Researcher: The site on this target, a DUF4062 domain-containing protein from Chloroflexota, combines a helix, a strand and nearby loops. How does a nanobody cover its small hydrophobic side chains while accommodating charged groups and backbone that would otherwise bond to water?

The target sequence is MPPIRLYVSSSPELAPEREALGRAVASLPVSIGWEIHHTPAPGEPVGEVLPFVASCDLYVAILGADFAAPMGSEWQRAMEGERYVLAFYREGLHSPSAQWVLQQRQVEWEPFTSVGDLEGLLVRRLARVLLDRGERLGLHLEDVEGLLALLAEEGERPDEPDRRRGAGRSGVILGREGPAR

The starting nanobody is QVQLVESGGGSVQAGGSLRLSCAASGSISSLQTMAWFRQAPGKGREGVAVIFNGVTRTDAVKGRFTISQDNAKNTLYLQMNSLKPEDTAMYYCAAIRKGGNIIISPRPEYYDYWGQGTQVTVSS

Backbone model:
């Protein structure tokens, strides 16, 4: 059974956030494998990135202060390929390019304030994606039960301060079809 | 290169405990994910527990086994409690090399380095 292919689009200074994603994935109570690629660091080759983005199962955008190159090319490829997107932004000052991306509302962006906050969000959102897509991913009953138990332990947030009111789509891109298909 | 050497296997009665060790040597800074696998006679290798960046996941034994590591000693451990006859198997330590990606999986095909294994036999 092939692993879940996940791409993390983020600027180089967000290494702690990328590590938090790795920890969130590792903490999920499922028996599936994960292959996680990310935006290349300075000096790393970029030629293989866009083919992976075009075919990934999940695209995770993590926005800090700036929407820095090559995130724009990664973003365009993910949108063109209708990838499933989870999108997070760090609260604070944003460059004009980051503000522009957030204002386009192509997806629902969720705020975070710290690496620990993001890790918790990632655990919850990844768990929900797996539950929603579980049959396609080959999840067993024990996996589903573990994910449900995990979400019950994390609880629902009663209120999320700084979430945009009336935000558009719920972080879902066009490729999200009903499981009956 | 990396070498993984398991130790601590042996025979034990049902209900007993064992602690397996895996000493890693060589280019260990080049490793990311590590895991314990087991293989019973006539069966494939089965992921038992995985560790990545200090976070652990136990895949096969539902809380009876605990994976841990001591970075100062470059040693991975598997604490095995409440052993049952069905836990009888050859136990392997395995590791994934760092690359341009992160791989977290209980599946043996993604692991680059393997120890020679240590036998655990649980008698009734």
């Amino acid at each position: 059974m092939p692993p879940i292919r996940l791409y993390v689009s983020s600027s180089p200074e967000l290494a702690p956030e990328r590590e938090a994603l790795g920890r969130a994935v590792a903490s999920l109570p499922v028996s599936i494998g994960w292959e996680i690629h990310h935006t290349p660091a300075p000096g790393e080759p970029v030629g293989e990135v866009l083919p992976f983005v075009a075919s990934c199962d999940l695209y995770v955008a993590i926005l800090g202060a700036d929407f820095a190159a090559p995130m724009g090319s990664e973003w365009q490829r993910a949108m063109e390929g209708e990838r499933y997107v989870l999108a997070f932004y760090r609260e604070g000052l944003h460059s004009p390019s980051a503000q522009w991306v957030l204002q386009q509302r192509q997806v629902e962006w969720e705020p975070f304030t710290s690496v620990g906050d993001l890790e918790g969000l990632l655990v919850r959102r990844l768990a929900r994606v797996l539950l929603d897509r579980g049959e396609r991913l080959g999840l067993h009953l024990e996996d589903v039960e573990g994910l449900l138990a995990l979400l019950a332990e994390e609880g629902e947030r009663p209120d999320e301060p700084d979430r945009r009111r009336g935000a558009g789509r719920s972080g879902v891109i066009l490729g999200r079809e009903g499981p009956a298909r | 290169q990396v070498q993984l050497v398991e130790s601590g296997g042996g025979s034990v009665q049902a209900g007993g405990s064992l602690r397996l060790s895996c000493a890693a040597s060589g280019s260990i800074s080049s490793l990311q994910t590590m895991a314990w696998f087991r293989q019973a006679p006539g069966k494939g290798r089965e992921g038992v527990a995985v560790i990545f960046n200090g976070v652990t996941r136990t895949d096969a034994v539902k809380g009876r086994f605990t994976i841990s590591q001591d970075n100062a000693k470059n040693t991975l451990y598997l604490q095995m409690n409440s052993l049952k006859p069905e836990d009888t198997a050859m136990y392997y330590c395995a590791a994934i090399r760092k690359g341009g990606n992160i791989i977290i999986s209980p599946r043996p095909e993604y692991y680059d380095y393997w120890g020679q294994g240590t036998q655990v036999t649980v008698s009734s």

Modeller: At the start, the binder's CDR2 lies against the target helix around Gly22 and Ala26, while CDR3 runs along the target strand from Trp34 to His37. Numbering is sequential along each chain, not by an antibody scheme. Every structure and outcome here comes from prediction rather than laboratory measurement.

Researcher: What does Phe52Leu do in the binder's CDR2?

Modeller: Predicted binding is sharply reduced. Phe52 covers the target's Gly22 and Ala26, whereas the leucine variant has no reliable docking position. Such small residues leave a shallow helix surface that may suit a flat ring, though without a dependable structure that is only an inference.

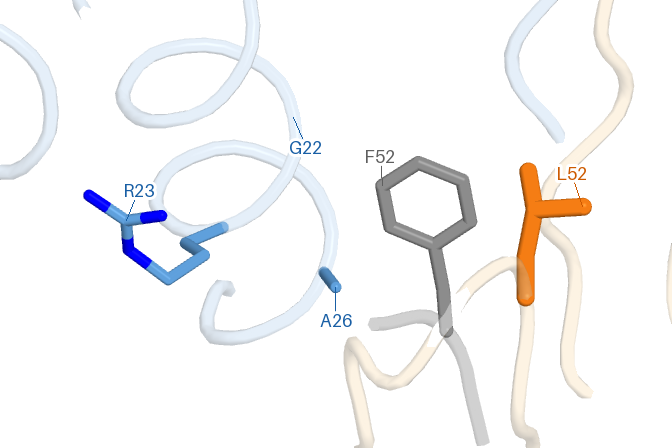
Phe52Leu is shown near target Gly22, Arg23 and Ala26, with the old side chain gray, the new one orange and target residues blue. These views use one predicted model apiece and draw its polar contacts as dashes; the description keeps to bonds found in a majority of the models.

Researcher: And Phe52Asn+Pro106His?

Modeller: The pair is predicted to destabilize the complex greatly, and the binder's placement is again uncertain. The helix loses its aromatic cover, and CDR3 loses the proline that touches target Ser31. Either change could be responsible.

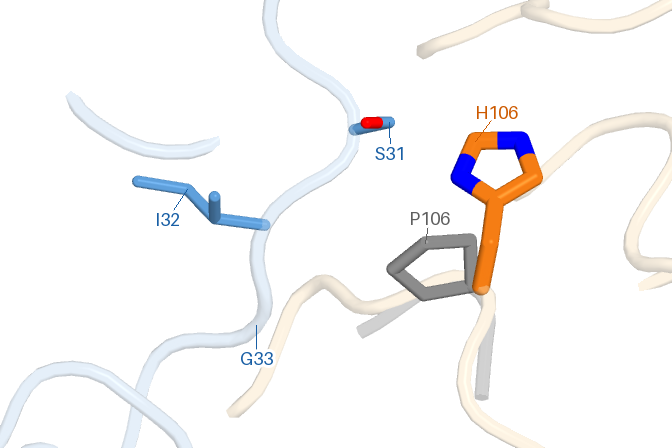
Pro106His is shown near target Ser31, Ile32 and Gly33, with the variant laid onto the earlier design's pose.

Researcher: What about Asn101Pro+Ile103Tyr, both in CDR3?

Modeller: Computed binding goes up, making this the running best. Asn101 hydrogen-bonds to the target's Glu35 and His37; proline gives up those bonds but still rests against His37. Ile103 only grazes target Trp34 and Glu35, whereas tyrosine lies against Glu35. Elsewhere, binder Arg107 stops nestling against target Met1. A stiffer loop or broader cover of the strand could explain the gain, but neither mutation can be credited alone.

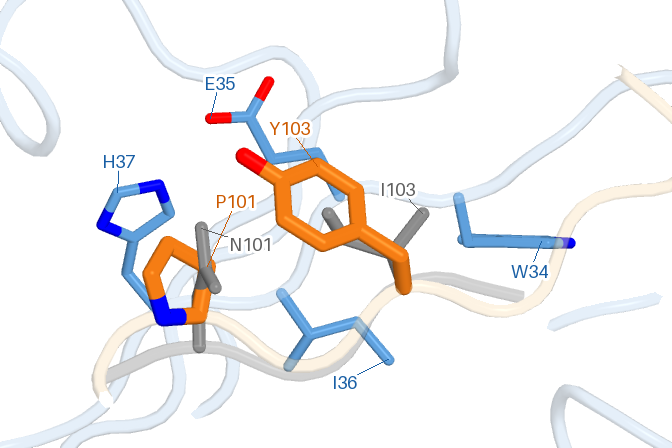
Asn101Pro+Ile103Tyr is shown beside target Trp34, Glu35, Ile36 and His37.

Researcher: Between those positions, how does Ile102Leu fare?

Modeller: Predicted affinity is higher, so it joins the running best. Both residues touch target Ile36 and pair with it backbone to backbone, so the local contacts don't explain the difference. Binder Arg57 does gain a hydrogen bond to the backbone of target Ile32. Moving the side chain's branch point may let the whole binder settle a little differently.

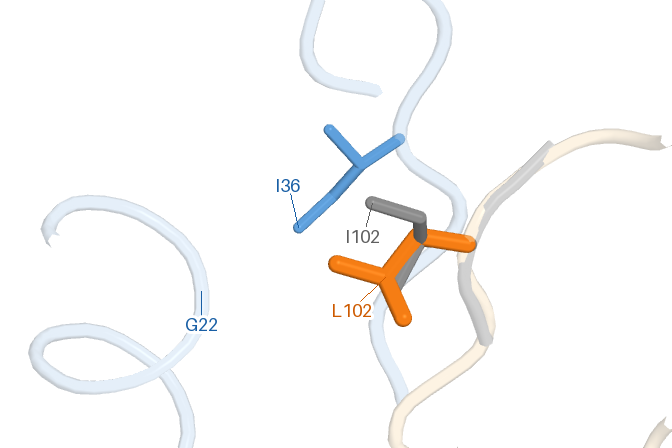
Ile102Leu is shown with target Gly22 and Ile36.

Researcher: What happens with Pro101Thr+Arg107Leu?

Modeller: This is expected to be a much weaker binder. Threonine keeps the contact with target His37 and adds a hydrogen bond to it. But Arg107, which in the running best bonds to the backbone of target Met1, becomes a leucine that scarcely reaches that residue. New contacts from binder Phe52 to target Ala26 and binder Pro106 to target Ile32 don't compensate. The cost could lie in the lost bond, the lost proline rigidity, or both.

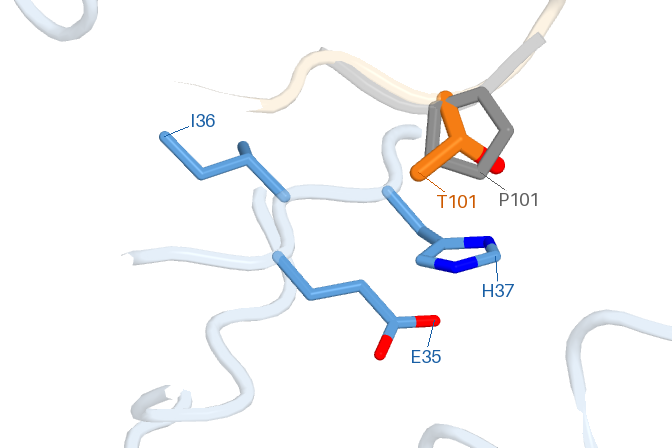
Pro101Thr is shown beside target Glu35, Ile36 and His37.

Researcher: Back in CDR2, what does Asn53Ser do?

Modeller: It is predicted to stabilize the complex and is carried forward. In the design it replaces, Asn53 hydrogen-bonds to target Glu19 and leans on Arg23. Serine touches and hydrogen-bonds to both, and binder Phe52 gains contact with Glu19. A hydroxyl can both donate and accept, and its small size probably lets it fit snugly between these opposite charges.

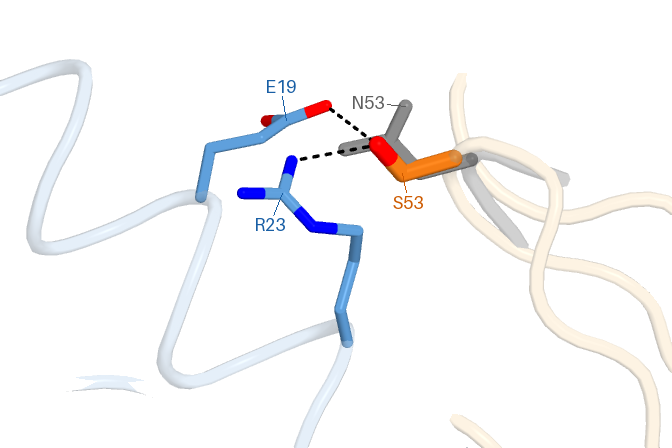
Asn53Ser is shown with target Glu19 and Arg23.

Researcher: And Arg57Ile?

Modeller: Computed binding goes down steeply. Arg57 hydrogen-bonds to the backbone of Val30 and Ile32 in the target loop, while isoleucine merely touches Ala26 on the helix. Backbone carbonyls need donors, which a hydrocarbon side chain cannot supply.

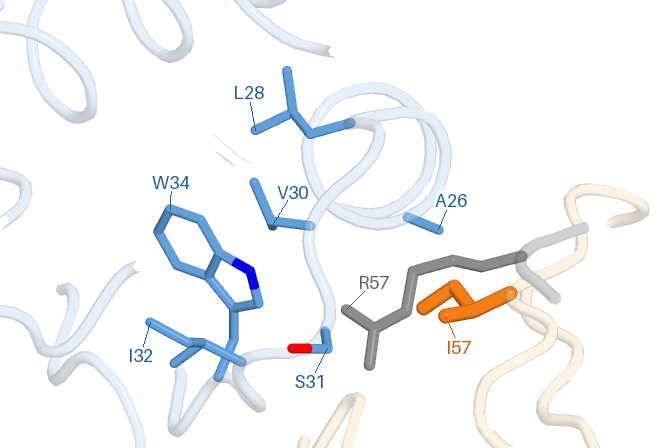
Arg57Ile is shown among target Ala26, Leu28, Val30, Ser31, Ile32 and Trp34.

Researcher: How about Arg57Ala+Pro101Lys?

Modeller: Predicted affinity is far lower. Alanine likewise trades the loop hydrogen bonds for contact with target Ala26, while lysine stays against target His37 as proline does. Losing the arginine seems the likelier cause, although the lysine's own effect is unknown.

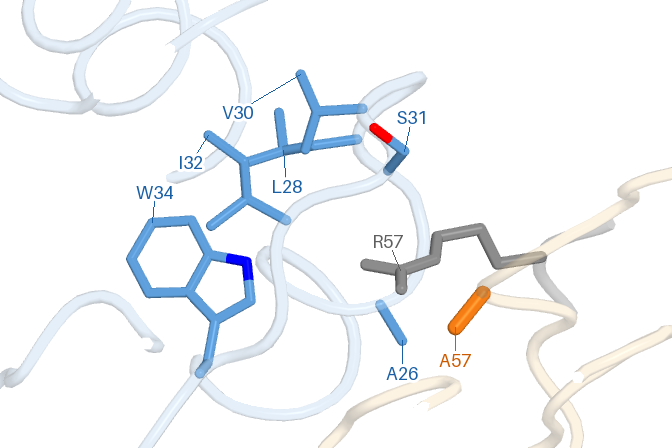
Arg57Ala is shown among target Ala26, Leu28, Val30, Ser31, Ile32 and Trp34.

Researcher: What comes of Tyr103His?

Modeller: Predicted binding is reduced. Both rings lie against target Glu35, so the contacts offer no clear reason. Perhaps the smaller, more polar histidine covers that part of the strand less well.

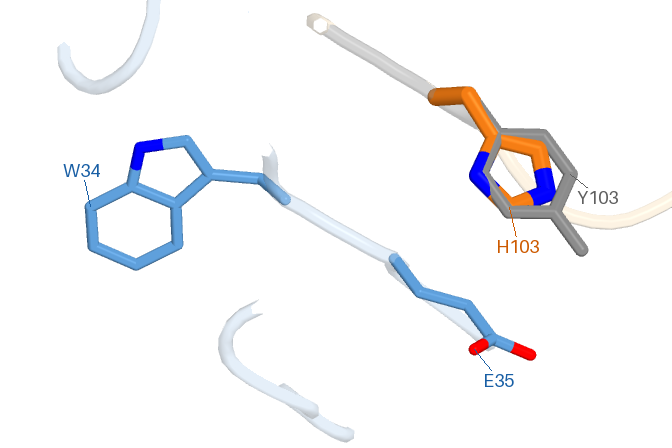
Tyr103His is shown beside target Trp34 and Glu35.

Researcher: And Arg57Leu+Tyr110Met?

Modeller: Together they are predicted to destabilize the complex severely. In CDR3, methionine makes firmer contact with target Pro3 than the glancing tyrosine does. Leucine, however, touches target Ala26 and loses the bonds to Val30 and Ile32. That echoes the other replacements of Arg57, but leaves methionine's contribution unresolved.

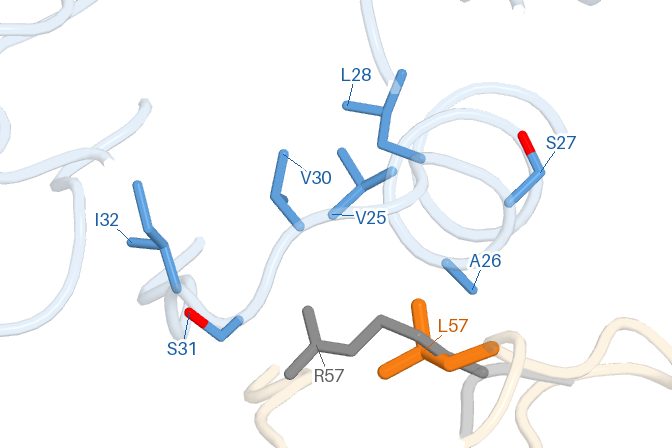
Arg57Leu is shown near target Val25, Ala26, Ser27, Leu28, Val30, Ser31 and Ile32.

Researcher: What does Ile104Leu do in CDR3?

Modeller: The variant is expected to be a weaker binder. Ile104 pairs its backbone with target Trp34 while its side chain meets Gly22, Val25 and Ala26, linking strand and helix. Leucine keeps all this except the Gly22 contact, and binder Arg57 gains contact with Ala26. Isoleucine's shape appears to fit this hydrophobic patch more closely.

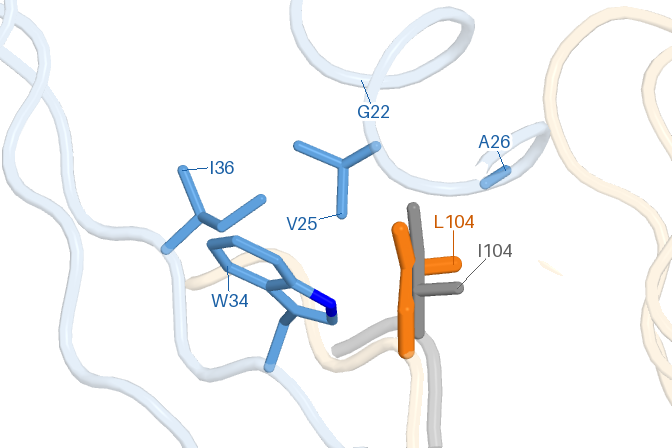
Ile104Leu is shown with target Gly22, Val25, Ala26, Trp34 and Ile36.

Researcher: How does Val55Thr+Arg107Gly compare with the running best?

Modeller: Computed binding goes down. Threonine, shaped much like valine, keeps the CDR2 contacts with target Arg23, Ala26 and Ser27. Glycine loses the bond to the backbone of target Met1 and makes no lasting contact, while binder Ile104 shifts from target Gly22 toward Trp34. The missing arginine may matter, but so may placing a hydroxyl against the helix.

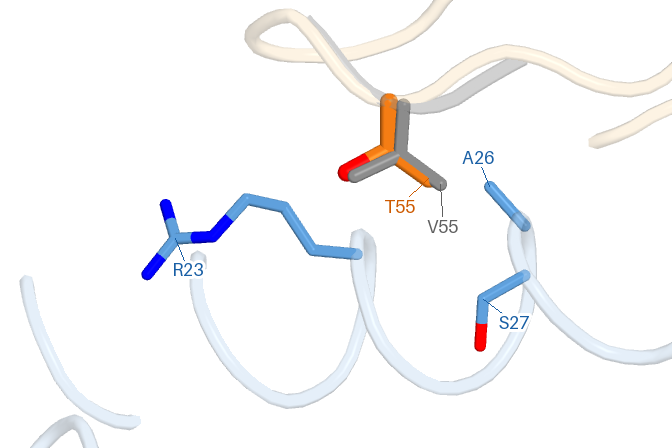
Val55Thr is shown against target Arg23, Ala26 and Ser27.

Researcher: What about Leu102Met+Ser105Asn?

Modeller: Predicted binding is greatly reduced. Methionine preserves the backbone pairing and contact with target Ile36. Ser105 only brushes target Gly33 and Trp34, whereas asparagine sits against Gly33 and bonds to the Trp34 backbone. In CDR2, Arg57 gains contact with target Ala26, but Phe52 and Ser53 no longer press against Glu19, and Ser53 loses its bond to Arg23. One or both mutations may shift the binder so that gains on the strand cost it the fit on the helix.

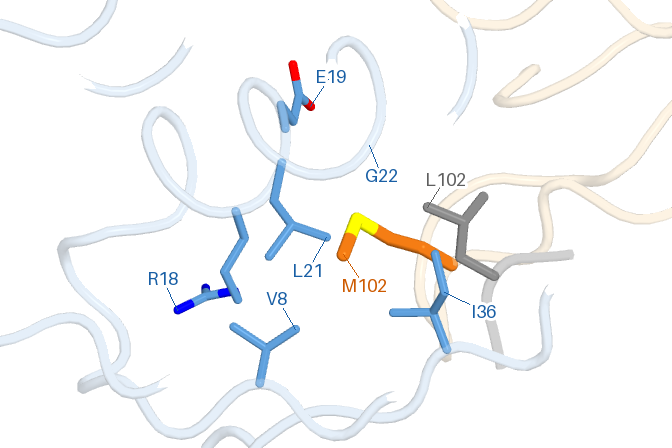
Leu102Met is shown among target Val8, Arg18, Glu19, Leu21, Gly22 and Ile36.

Researcher: And Phe52Trp?

Modeller: Predicted affinity is much lower. In the running best, Phe52 touches target Glu19, Gly22 and Arg23. Tryptophan loses Glu19, and neighbouring binder Ser53 loses its hydrogen bonds to Glu19 and Arg23. The larger ring may prop CDR2 away from the helix. Taken with the leucine result, this suggests that both size and shape matter here.

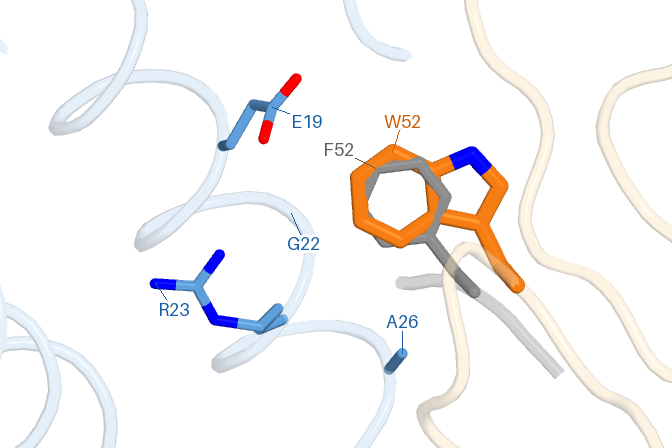
Phe52Trp is shown with target Glu19, Gly22, Arg23 and Ala26.

Researcher: What happens with Ile104Phe?

Modeller: Computed binding goes down by a large margin. The ring keeps target Gly22 and Val25 and reaches Trp34 and Ile36, but the Ala26 contact and the backbone hydrogen bond to Trp34 disappear. Its bulk probably disturbs the pairing of CDR3 with the strand.

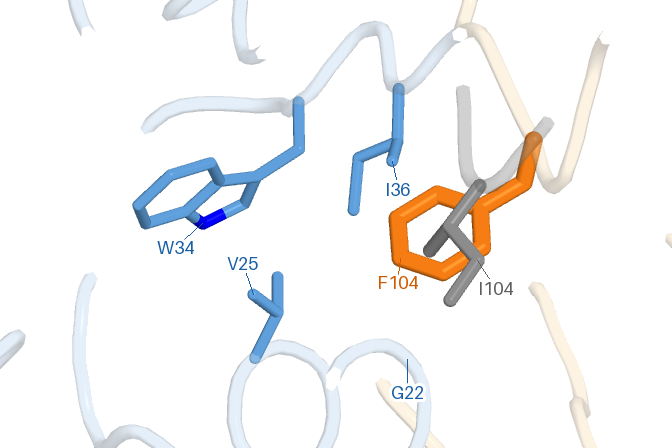
Ile104Phe is shown with target Gly22, Val25, Trp34 and Ile36, with the old binder laid onto the new pose.

Researcher: Which design is best overall?

Modeller: The one carrying Asn53Ser+Asn101Pro+Ile102Leu+Ile103Tyr. Its predicted affinity is far higher than that of the starting nanobody, and its interface is modelled with confidence.

Its sequence is QVQLVESGGGSVQAGGSLRLSCAASGSISSLQTMAWFRQAPGKGREGVAVIFSGVTRTDAVKGRFTISQDNAKNTLYLQMNSLKPEDTAMYYCAAIRKGGPLYISPRPEYYDYWGQGTQVTVSS

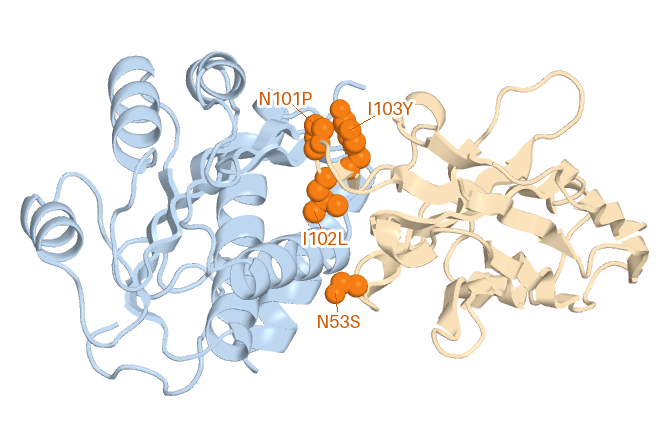
The whole final complex is shown with the target pale blue, the binder pale orange and side chains that differ from the start as orange spheres.

Researcher: So what does this target want from a binder?

Modeller: In CDR2, the predictions favor phenylalanine at 52 over the target helix, a small hydroxyl at 53 between Glu19 and Arg23, and arginine at 57 donating hydrogen bonds to the loop backbone. In CDR3, they favor backbone pairing with target Ile36 and Trp34, with leucine at 102, isoleucine at 104 and a tyrosine ring at 103 against Glu35. Binder Val55, Pro101 and Arg107 also contact the target, though none is changed in isolation, so the case for them is less certain.

The predictions argue against hydrocarbon side chains at 57, leucine or tryptophan at 52, and added bulk or altered branching at 104. They also disfavor extra local contacts that come at the expense of the backbone pairing or the hydrogen bonds to the helix.